Minibinder mutants against a CHAP domain-containing protein

The target is a CHAP domain-containing protein from the pseudomallei group.

Target sequence: MPYVSTHYSNNASAPVGRWTCAPTSKLAPFDKAPTGSVTSGVDLCGQCVSYVKRVCPTLPLTGQWRKGAPVKGNATIVAGTVIATFNAAGKYDGHAAIYVSQTKDGGILVYDQFVTPPTPQPVRQRRLRWGAHGRSNNGDNFYVVE

Starting binder: DEEDEQELYRRMMNKAQIIVDNFVNLKLVKKGYKILMLRVSYNKKKKILRLIIIAKTKSGKIKRYTFTISPDLKVKLSQ

Folding the sequences together gives this model.
């Protein structure tokens, strides 16, 4: 069964434009762009997994994630669904985001956060274009998390 | 090049997050250990990322776990 967030774009605990931690941390959302991950509680704050866990509290730990259906061309995916990249062994590896929608030519519209230089991104909407450079940016590589 | 180095760093941080989930939260916390410190450091010259955990066991003993993630994305644990 997919994991679906009902409050990803308007979540006070993960506000757009700010950084957030997973629920294993008590650190409130913060404004300063981390130069790497901010460690707080038992979390690496500002990472993509931190955001999806914050807005989807039923999501299990990454070791329990299963590779579900491919996202590209899948009209049945509900907005708020957690999606991610997986390695050849079918284990989570790379990037995780909240699915919003997709277009045939444009890629996947998501909400995510990440700290990868040169431009760390707080919680924001962005598009994972089909065929984009970088495994974690290419919409082709995303699957529903089950 | 710069894009490849950035993707490597992202992959290393992803490995560190997986360890936090599946070792720290799943194993150590489940054993009743209290996590006193969780720290990441990155050596840009060597392209080595270290994740350091200090935990207190139920009996009060202090344990240190150091995960080293190398450029080939292999992970070594030392205690």
């Amino acid at each position: 069964m997919p994991y679906v967030s009902t409050h990803y774009s308007n979540n006070a605990s993960a506000p757009v434009g700010r950084w957030t931690c997973a629920p294993t941390s008590k650190l409130a959302p913060f404004d300063k762009a981390p130069t790497g991950s901010v460690t707080s509680g038992v979390d690496l704050c500002g990472q993509c997994v931190s955001y999806v866990k914050r807005v989807c509290p039923t999501l299990p730990l990454t070791g329990q994630w299963r590779k579900g259906a491919p996202v590209k061309g899948n009209a049945t995916i509900v907005a708020g669904t957690v999606i991610a990249t997986f390695n050849a062994a079918g284990k989570y590896d790379g990037h995780a985001a909240i699915y919003v929608s997709q277009t045939k030519d444009g890629g996947i519209l998501v909400y995510d956060q990440f700290v990868t230089p040169p431009t760390p991104q707080p919680v924001r909407q962005r598009r994972l274009r089909w065929g984009a450079h970088g495994r974690s940016n290419n919409g082709d590589n995303f699957y529903v998390v089950e | 090049d710069e894009e490849d180095e950035q993707e490597l760093y992202r992959r290393m941080m992803n490995k560190a997050q997986i360890i936090v989930d599946n070792f720290v939260n799943l194993k150590l916390v489940k054993k009743g250990y209290k996590i006193l410190m969780l720290r990441v450091s990155y050596n840009k010259k060597k392209k080595i990322l270290r994740l350091i955990i200090i935990a207190k066991t139920k009996s009060g003993k202090i344990k240190r776990y150091t995960f080293t993630i190398s450029p080939d994305l292999k992970v070594k644990l030392s205690q």

All structures and outcomes here are computed, and none has been confirmed by experiment.

1. E7I+R11M changes the binder's first helix, together with I18A. E7 only grazes target G134, R135 and S136, R11 forms a salt bridge with target D93, and I18 rests on target Y92. The mutant ranks lower than the starting design, which remains the current lead. I7 packs against target G134, but M11 finds no steady partner and A18 no longer rests on the tyrosine. These losses probably outweigh the gain.

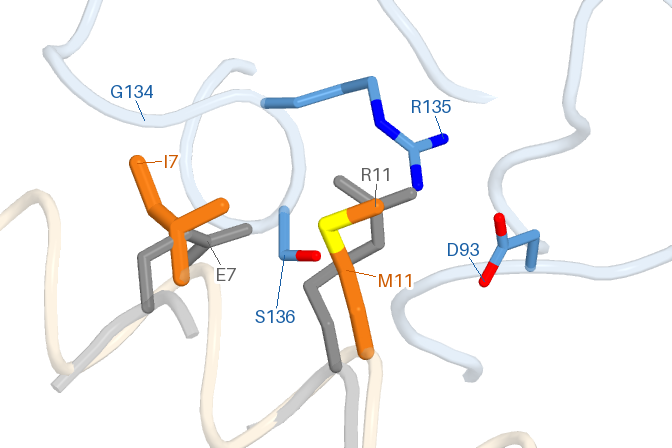
E7I and R11M near target D93, G134, R135 and S136, with old side chains gray, new ones orange and target residues blue. The close-ups each come from a single predicted structure, whose polar contacts are dashed; the discussion ignores those that don't recur across predictions.

2. E3T+R11K+N22K alters three polar helix residues. E3 hydrogen-bonds to target H133, R11 pairs with target D93, and N22 hydrogen-bonds to target T62 and the G63 backbone. The combination is predicted to destabilize the complex greatly. T3 and K22 make no lasting contacts, and K11 loses the salt bridge while staying near the like charge of target R135. Positive charge alone seems insufficient at position 11.

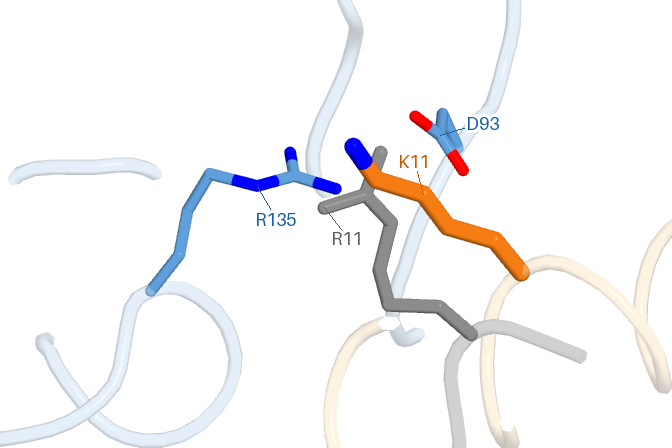
R11K beside target D93 and R135.

3. In Q6R+L38M, the helix residue Q6 starts out against target T116 and P118. L38, on the first strand, packs against target V42 and L44 and bonds through its backbone to target T39. The ranking is about unchanged, and the current lead stays. R6 keeps the same partners, while M38 retains the backbone bond and trades target L44 for D43. Preserving most contacts may explain the tie.

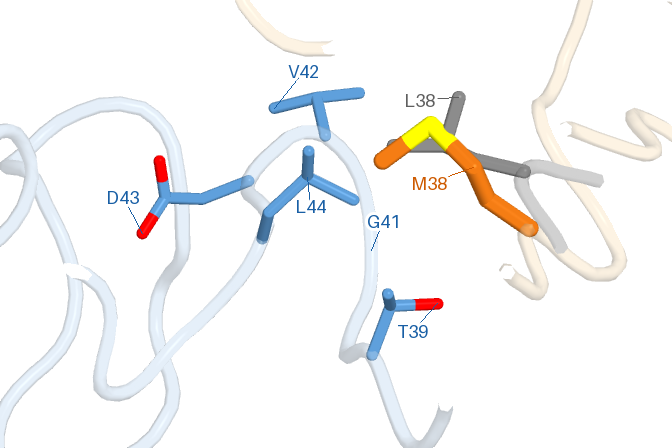
L38M with target T39, V42, D43 and L44.

4. Y9L+R10H replaces helix neighbors. Y9 lies on target P117, and R10 hydrogen-bonds to target T116 and N137 while sitting near the positive target R126. The mutant ranks higher and becomes the current lead. L9 covers target T116 and P117, and H10 hydrogen-bonds to target H95, T116 and the G94 backbone. Better packing, new bonds or relief of charge repulsion could each contribute.

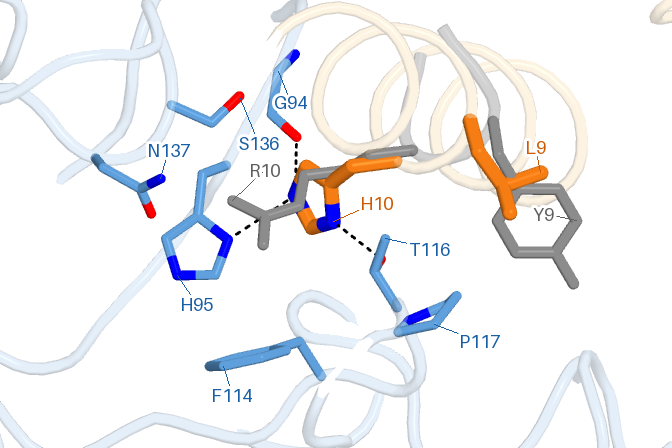
Y9L and R10H among target G94, H95, T116, P117 and N137.

5. Q6H+R11Y+L38R touches both helix and strand. Q6 rests on target P117 and P118, R11 pairs with target D93, and L38 lies along target T39, V42, D43 and L44. A large destabilization of the complex is predicted. H6 adds bonds to the target backbone and Y11 bonds to target R135, but the salt bridge disappears. R38 keeps only target V42 and loses its backbone bond, suggesting that a charge fits this largely nonpolar patch poorly.

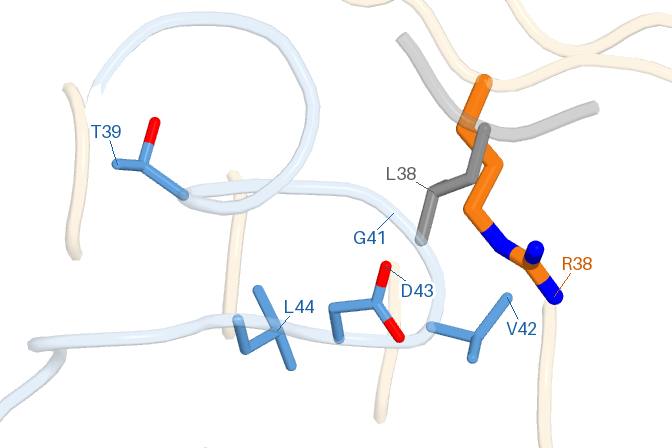
L38R with target T39, V42, D43 and L44.

6. E7S+I35N introduces small polar side chains. In the current lead, E7 packs along target G134 to S136 and hydrogen-bonds to S136, while the strand residue I35 touches target V42. This mutant ranks lower. Neither new residue holds a steady contact, and binder R11 loses its salt bridge. Serine is probably too short, and asparagine a poor match for valine.

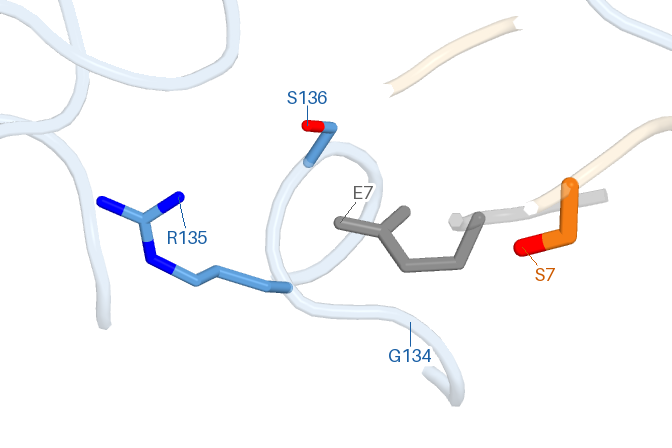
E7S near target G134, R135 and S136.

7. H10T+V24I+V40N changes the histidine bonded to target G94, H95 and T116, a helix valine on target V42, and a strand valine on target L44. It ranks far below the current lead. I24 maintains its contact, but T10 bonds only to target T116 and N40 hardly reaches target L44. Lost nonpolar packing or the short, branched threonine may be responsible.

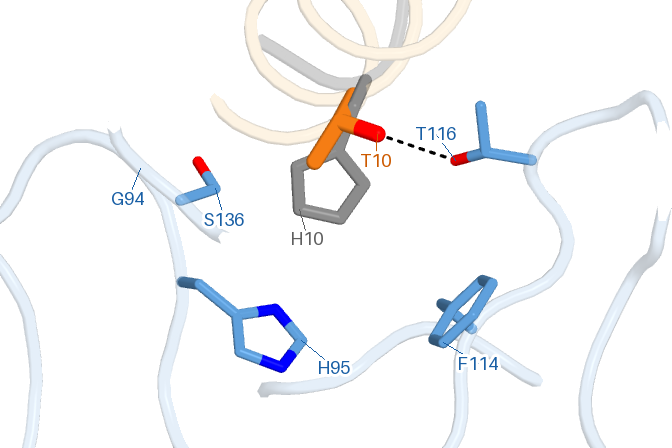
H10T with target G94, H95 and T116.

8. Next is N14I+V40S. N14, in the helix, hydrogen-bonds to target Y92 and packs against Y92 and G94, while V40 touches target L44. The pair is predicted to destabilize the complex substantially. I14 keeps the packing but cannot form the side-chain hydrogen bond, and binder S40 leaves the leucine. Each swap appears to mismatch the polarity of its site.

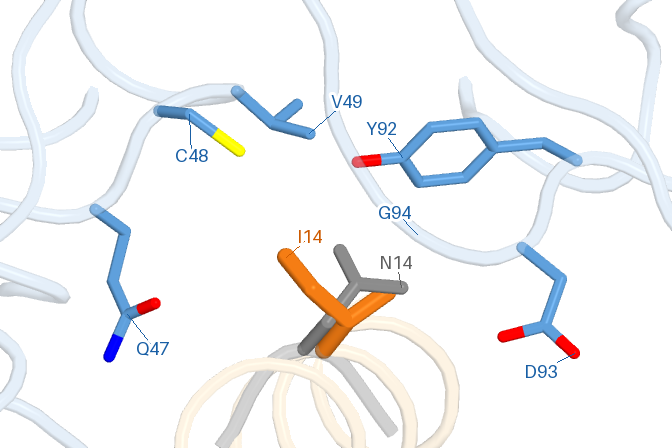
N14I near target Y92, D93 and G94.

9. R11K+I18V makes conservative changes to the helix residues that pair with target D93 and rest on target Y92. The mutant ranks much lower. K11 has no steady contact and V18 merely brushes target T62 and Y92. Lysine again fails to reproduce the salt bridge, perhaps because it lacks arginine's reach and broad charged tip.

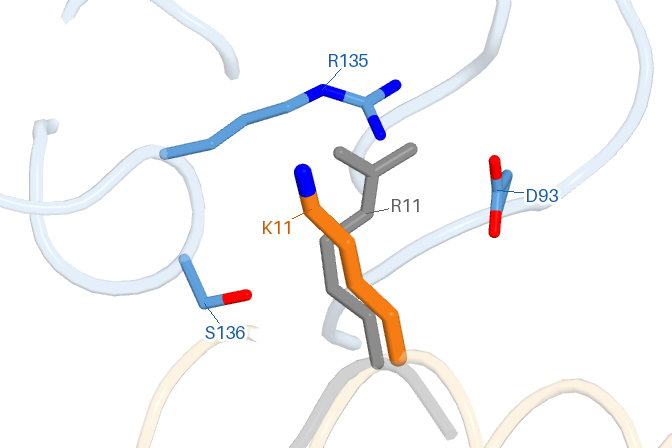
R11K with target D93, R135 and S136.

10. D4S+N14K replaces helix residues that hydrogen-bond to target H133 and Y92, respectively. It ranks far lower, and its position on the target cannot be predicted reliably. A long, charged lysine may fit badly beside target Y92 and G94, but there are no dependable contacts to confirm this.

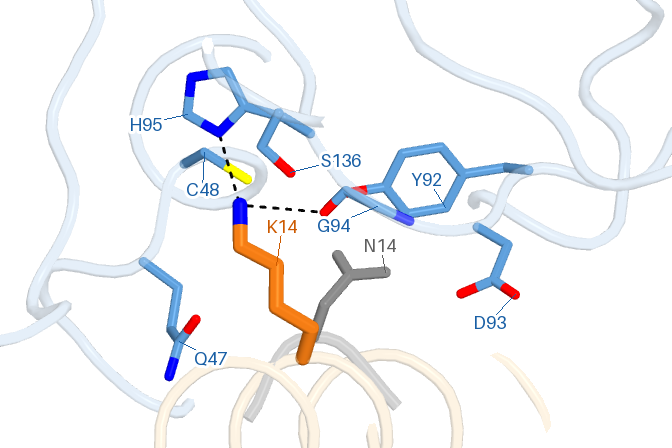
N14K near target Q47, Y92, G94 and H95.

11. H10S+Q17M involves the histidine bonded to target G94, H95 and T116, and a helix glutamine bonded to target D43, S50 and the L44 backbone. The mutant is predicted to destabilize the complex severely, and its binding mode is uncertain. Methionine cannot reproduce the amide's hydrogen bonds and serine has little reach, so either could be costly.

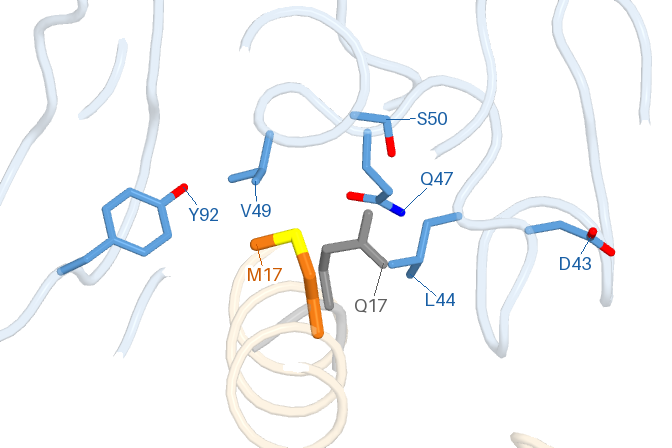
Q17M among target D43, L44, V49 and S50.

12. In H10Q+L26G+R39K, H10 again starts bonded to target G94, H95 and T116. L26, in the helix, packs against target L61, and the strand residue R39 only skims target T39. The mutant ranks higher, and all three mutations enter the current lead. Q10 simply packs against target T116, while G26 and K39 make little contact. Binder N14 and Q17 gain bonds to the backbones of target G94 and V49. The mutated residues' own contacts do not explain the improvement, which may reflect slightly different seating of the helix.

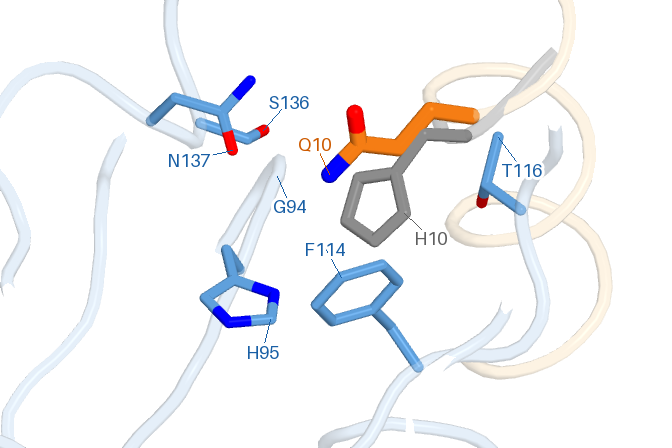
H10Q with target G94, H95 and T116.

13. D21N+L38A changes a helix aspartate that forms a salt bridge with target K53 and hydrogen-bonds to target T62, along with the strand leucine spanning target T39, V42, D43 and L44. The ranking drops sharply, and no trustworthy placement emerges. Removing the charge and trimming the leucine plausibly weaken separate anchors.

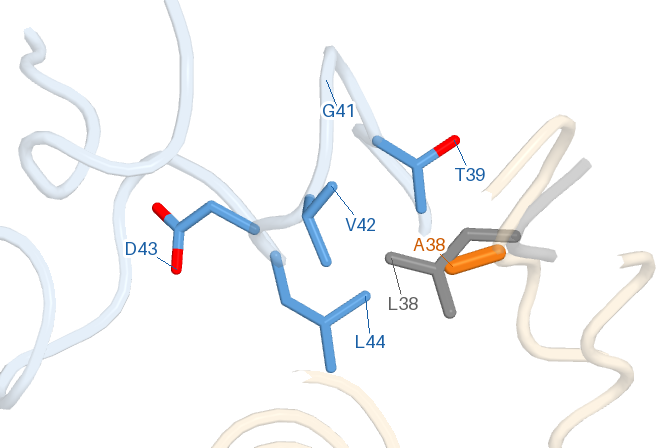
L38A, overlaid on the earlier design's pose, with target T39, V42, D43 and L44.

14. Q10L+A16E+N22A lies entirely in the helix. Q10 rests on target T116, A16 grazes target L44, and N22 bonds to target T62 and G63. The predicted effect is a strong destabilization of the complex, with the arrangement left in doubt. Lost bonds at position 22, a charge near the target leucine, or a nonpolar residue at position 10 could all matter.

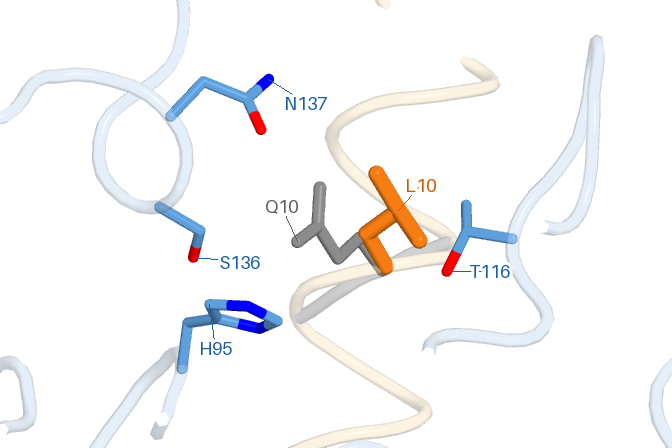
Q10L, overlaid on the earlier design's pose, near target H95, T116 and S136.

15. L9P+D21N replaces the leucine on target P117 and the aspartate paired with target K53. This mutant ranks far lower and has no reliable docked structure. D21N has now appeared twice with this result, consistent with a need for negative charge. However, proline tends to break helices and could account for the drop here.

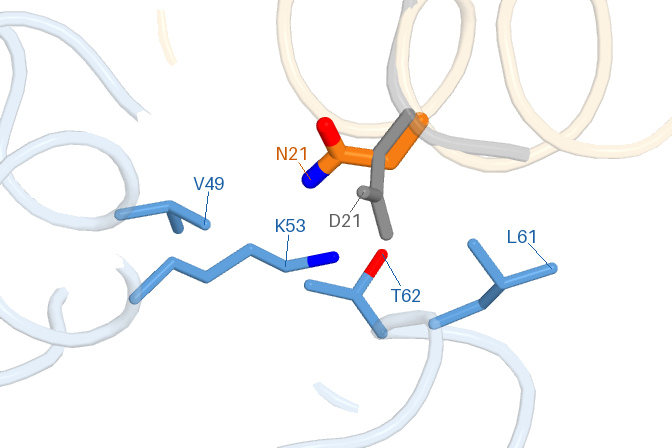
D21N, overlaid on the earlier design's pose, with target K53, L61 and T62.

16. Q6L+K15E alters helix residues that, in the current lead, pack against target P117 and P118 and form a salt bridge with target D93, respectively. It is predicted to destabilize the complex. L6 retains only target P117, and E15 puts a negative charge next to target D93. Turning attraction into repulsion is a likely cause.

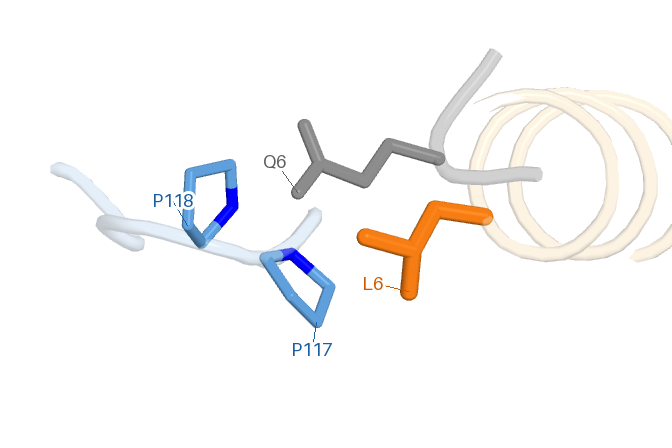
Q6L beside target P117 and P118.

17. Q17V+L38M+K39Y begins with Q17 bonded to target S50 and the V49 backbone, L38 lying along target T39, V42, D43 and L44, and K39 scarcely in contact. The mutant ranks much lower. The binder shifts: V17 packs against target L44 and Q47 without hydrogen bonds, M38 loses its backbone bond, and Y39 has no steady partner. Since L38M was tolerated in mutant 3, suspicion falls more on the other mutations, especially the loss of glutamine.

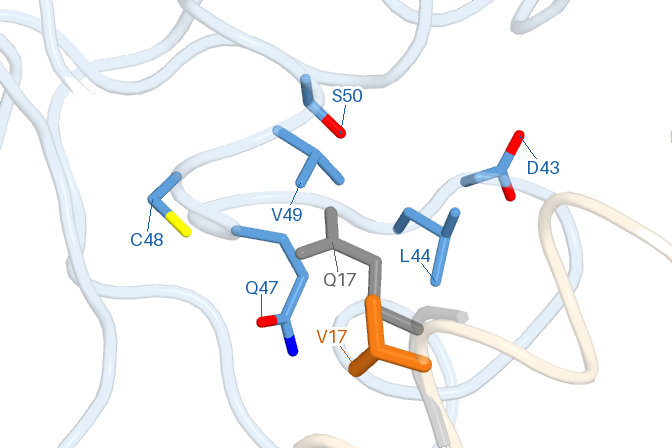
Q17V among target L44, Q47, V49 and S50.

18. In Q10Y+N25W, the outgoing helix residues are Q10, on target T116, and N25, which touches target T24 and bonds to the target V42 backbone. The mutant falls far down the ranking, with no dependable placement. The aromatic rings may be too bulky for these sites, though this remains a guess.

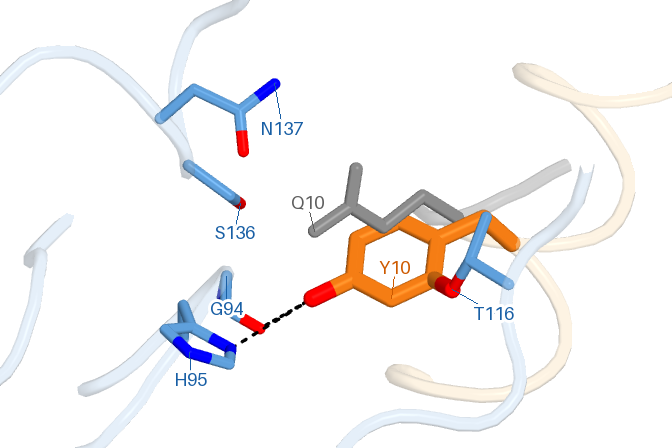
Q10Y near target H95, T116, S136 and N137.

The best design is mutant 12, which carries Y9L+R10Q+L26G+R39K relative to the start. It ranks far higher than the starting design, and its interface is predicted with confidence.

Final binder: DEEDEQELLQRMMNKAQIIVDNFVNGKLVKKGYKILMLKVSYNKKKKILRLIIIAKTKSGKIKRYTFTISPDLKVKLSQ

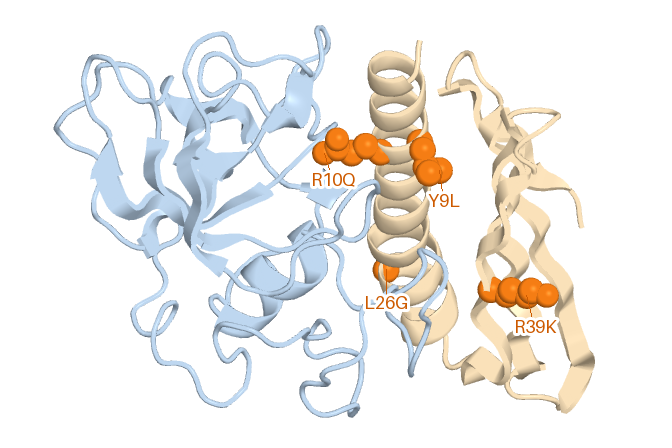
The final complex, with the target pale blue, the binder pale orange and side chains that differ from the start as orange spheres.

The predictions favor a helix that places specific polar groups along the target, supported by a nonpolar strand. Because mutations always came in groups, individual preferences are inferences. On the binder, they favor R11 and K15 facing target D93, and D21 facing target K53 and T62. Amides suit positions 14, 17 and 22, where they bond to target Y92 and G94, V49 and S50, and T62 and G63, respectively. Near target T116 and P117, the favored designs have leucine at position 9 and a medium-sized polar residue, glutamine or histidine, at position 10.

Nonpolar packing comes from binder I18 on target Y92, and from binder V20, V24, I35, L38 and V40 around target V42 and L44. L38 also supplies a backbone bond to target T39. The predictions argue against replacing R11, even with lysine, neutralizing D21, putting an acid beside target D93, or removing the key amides. They also disfavor shrinking I18, introducing polar or charged residues on the strand's nonpolar face, and placing proline within the helix.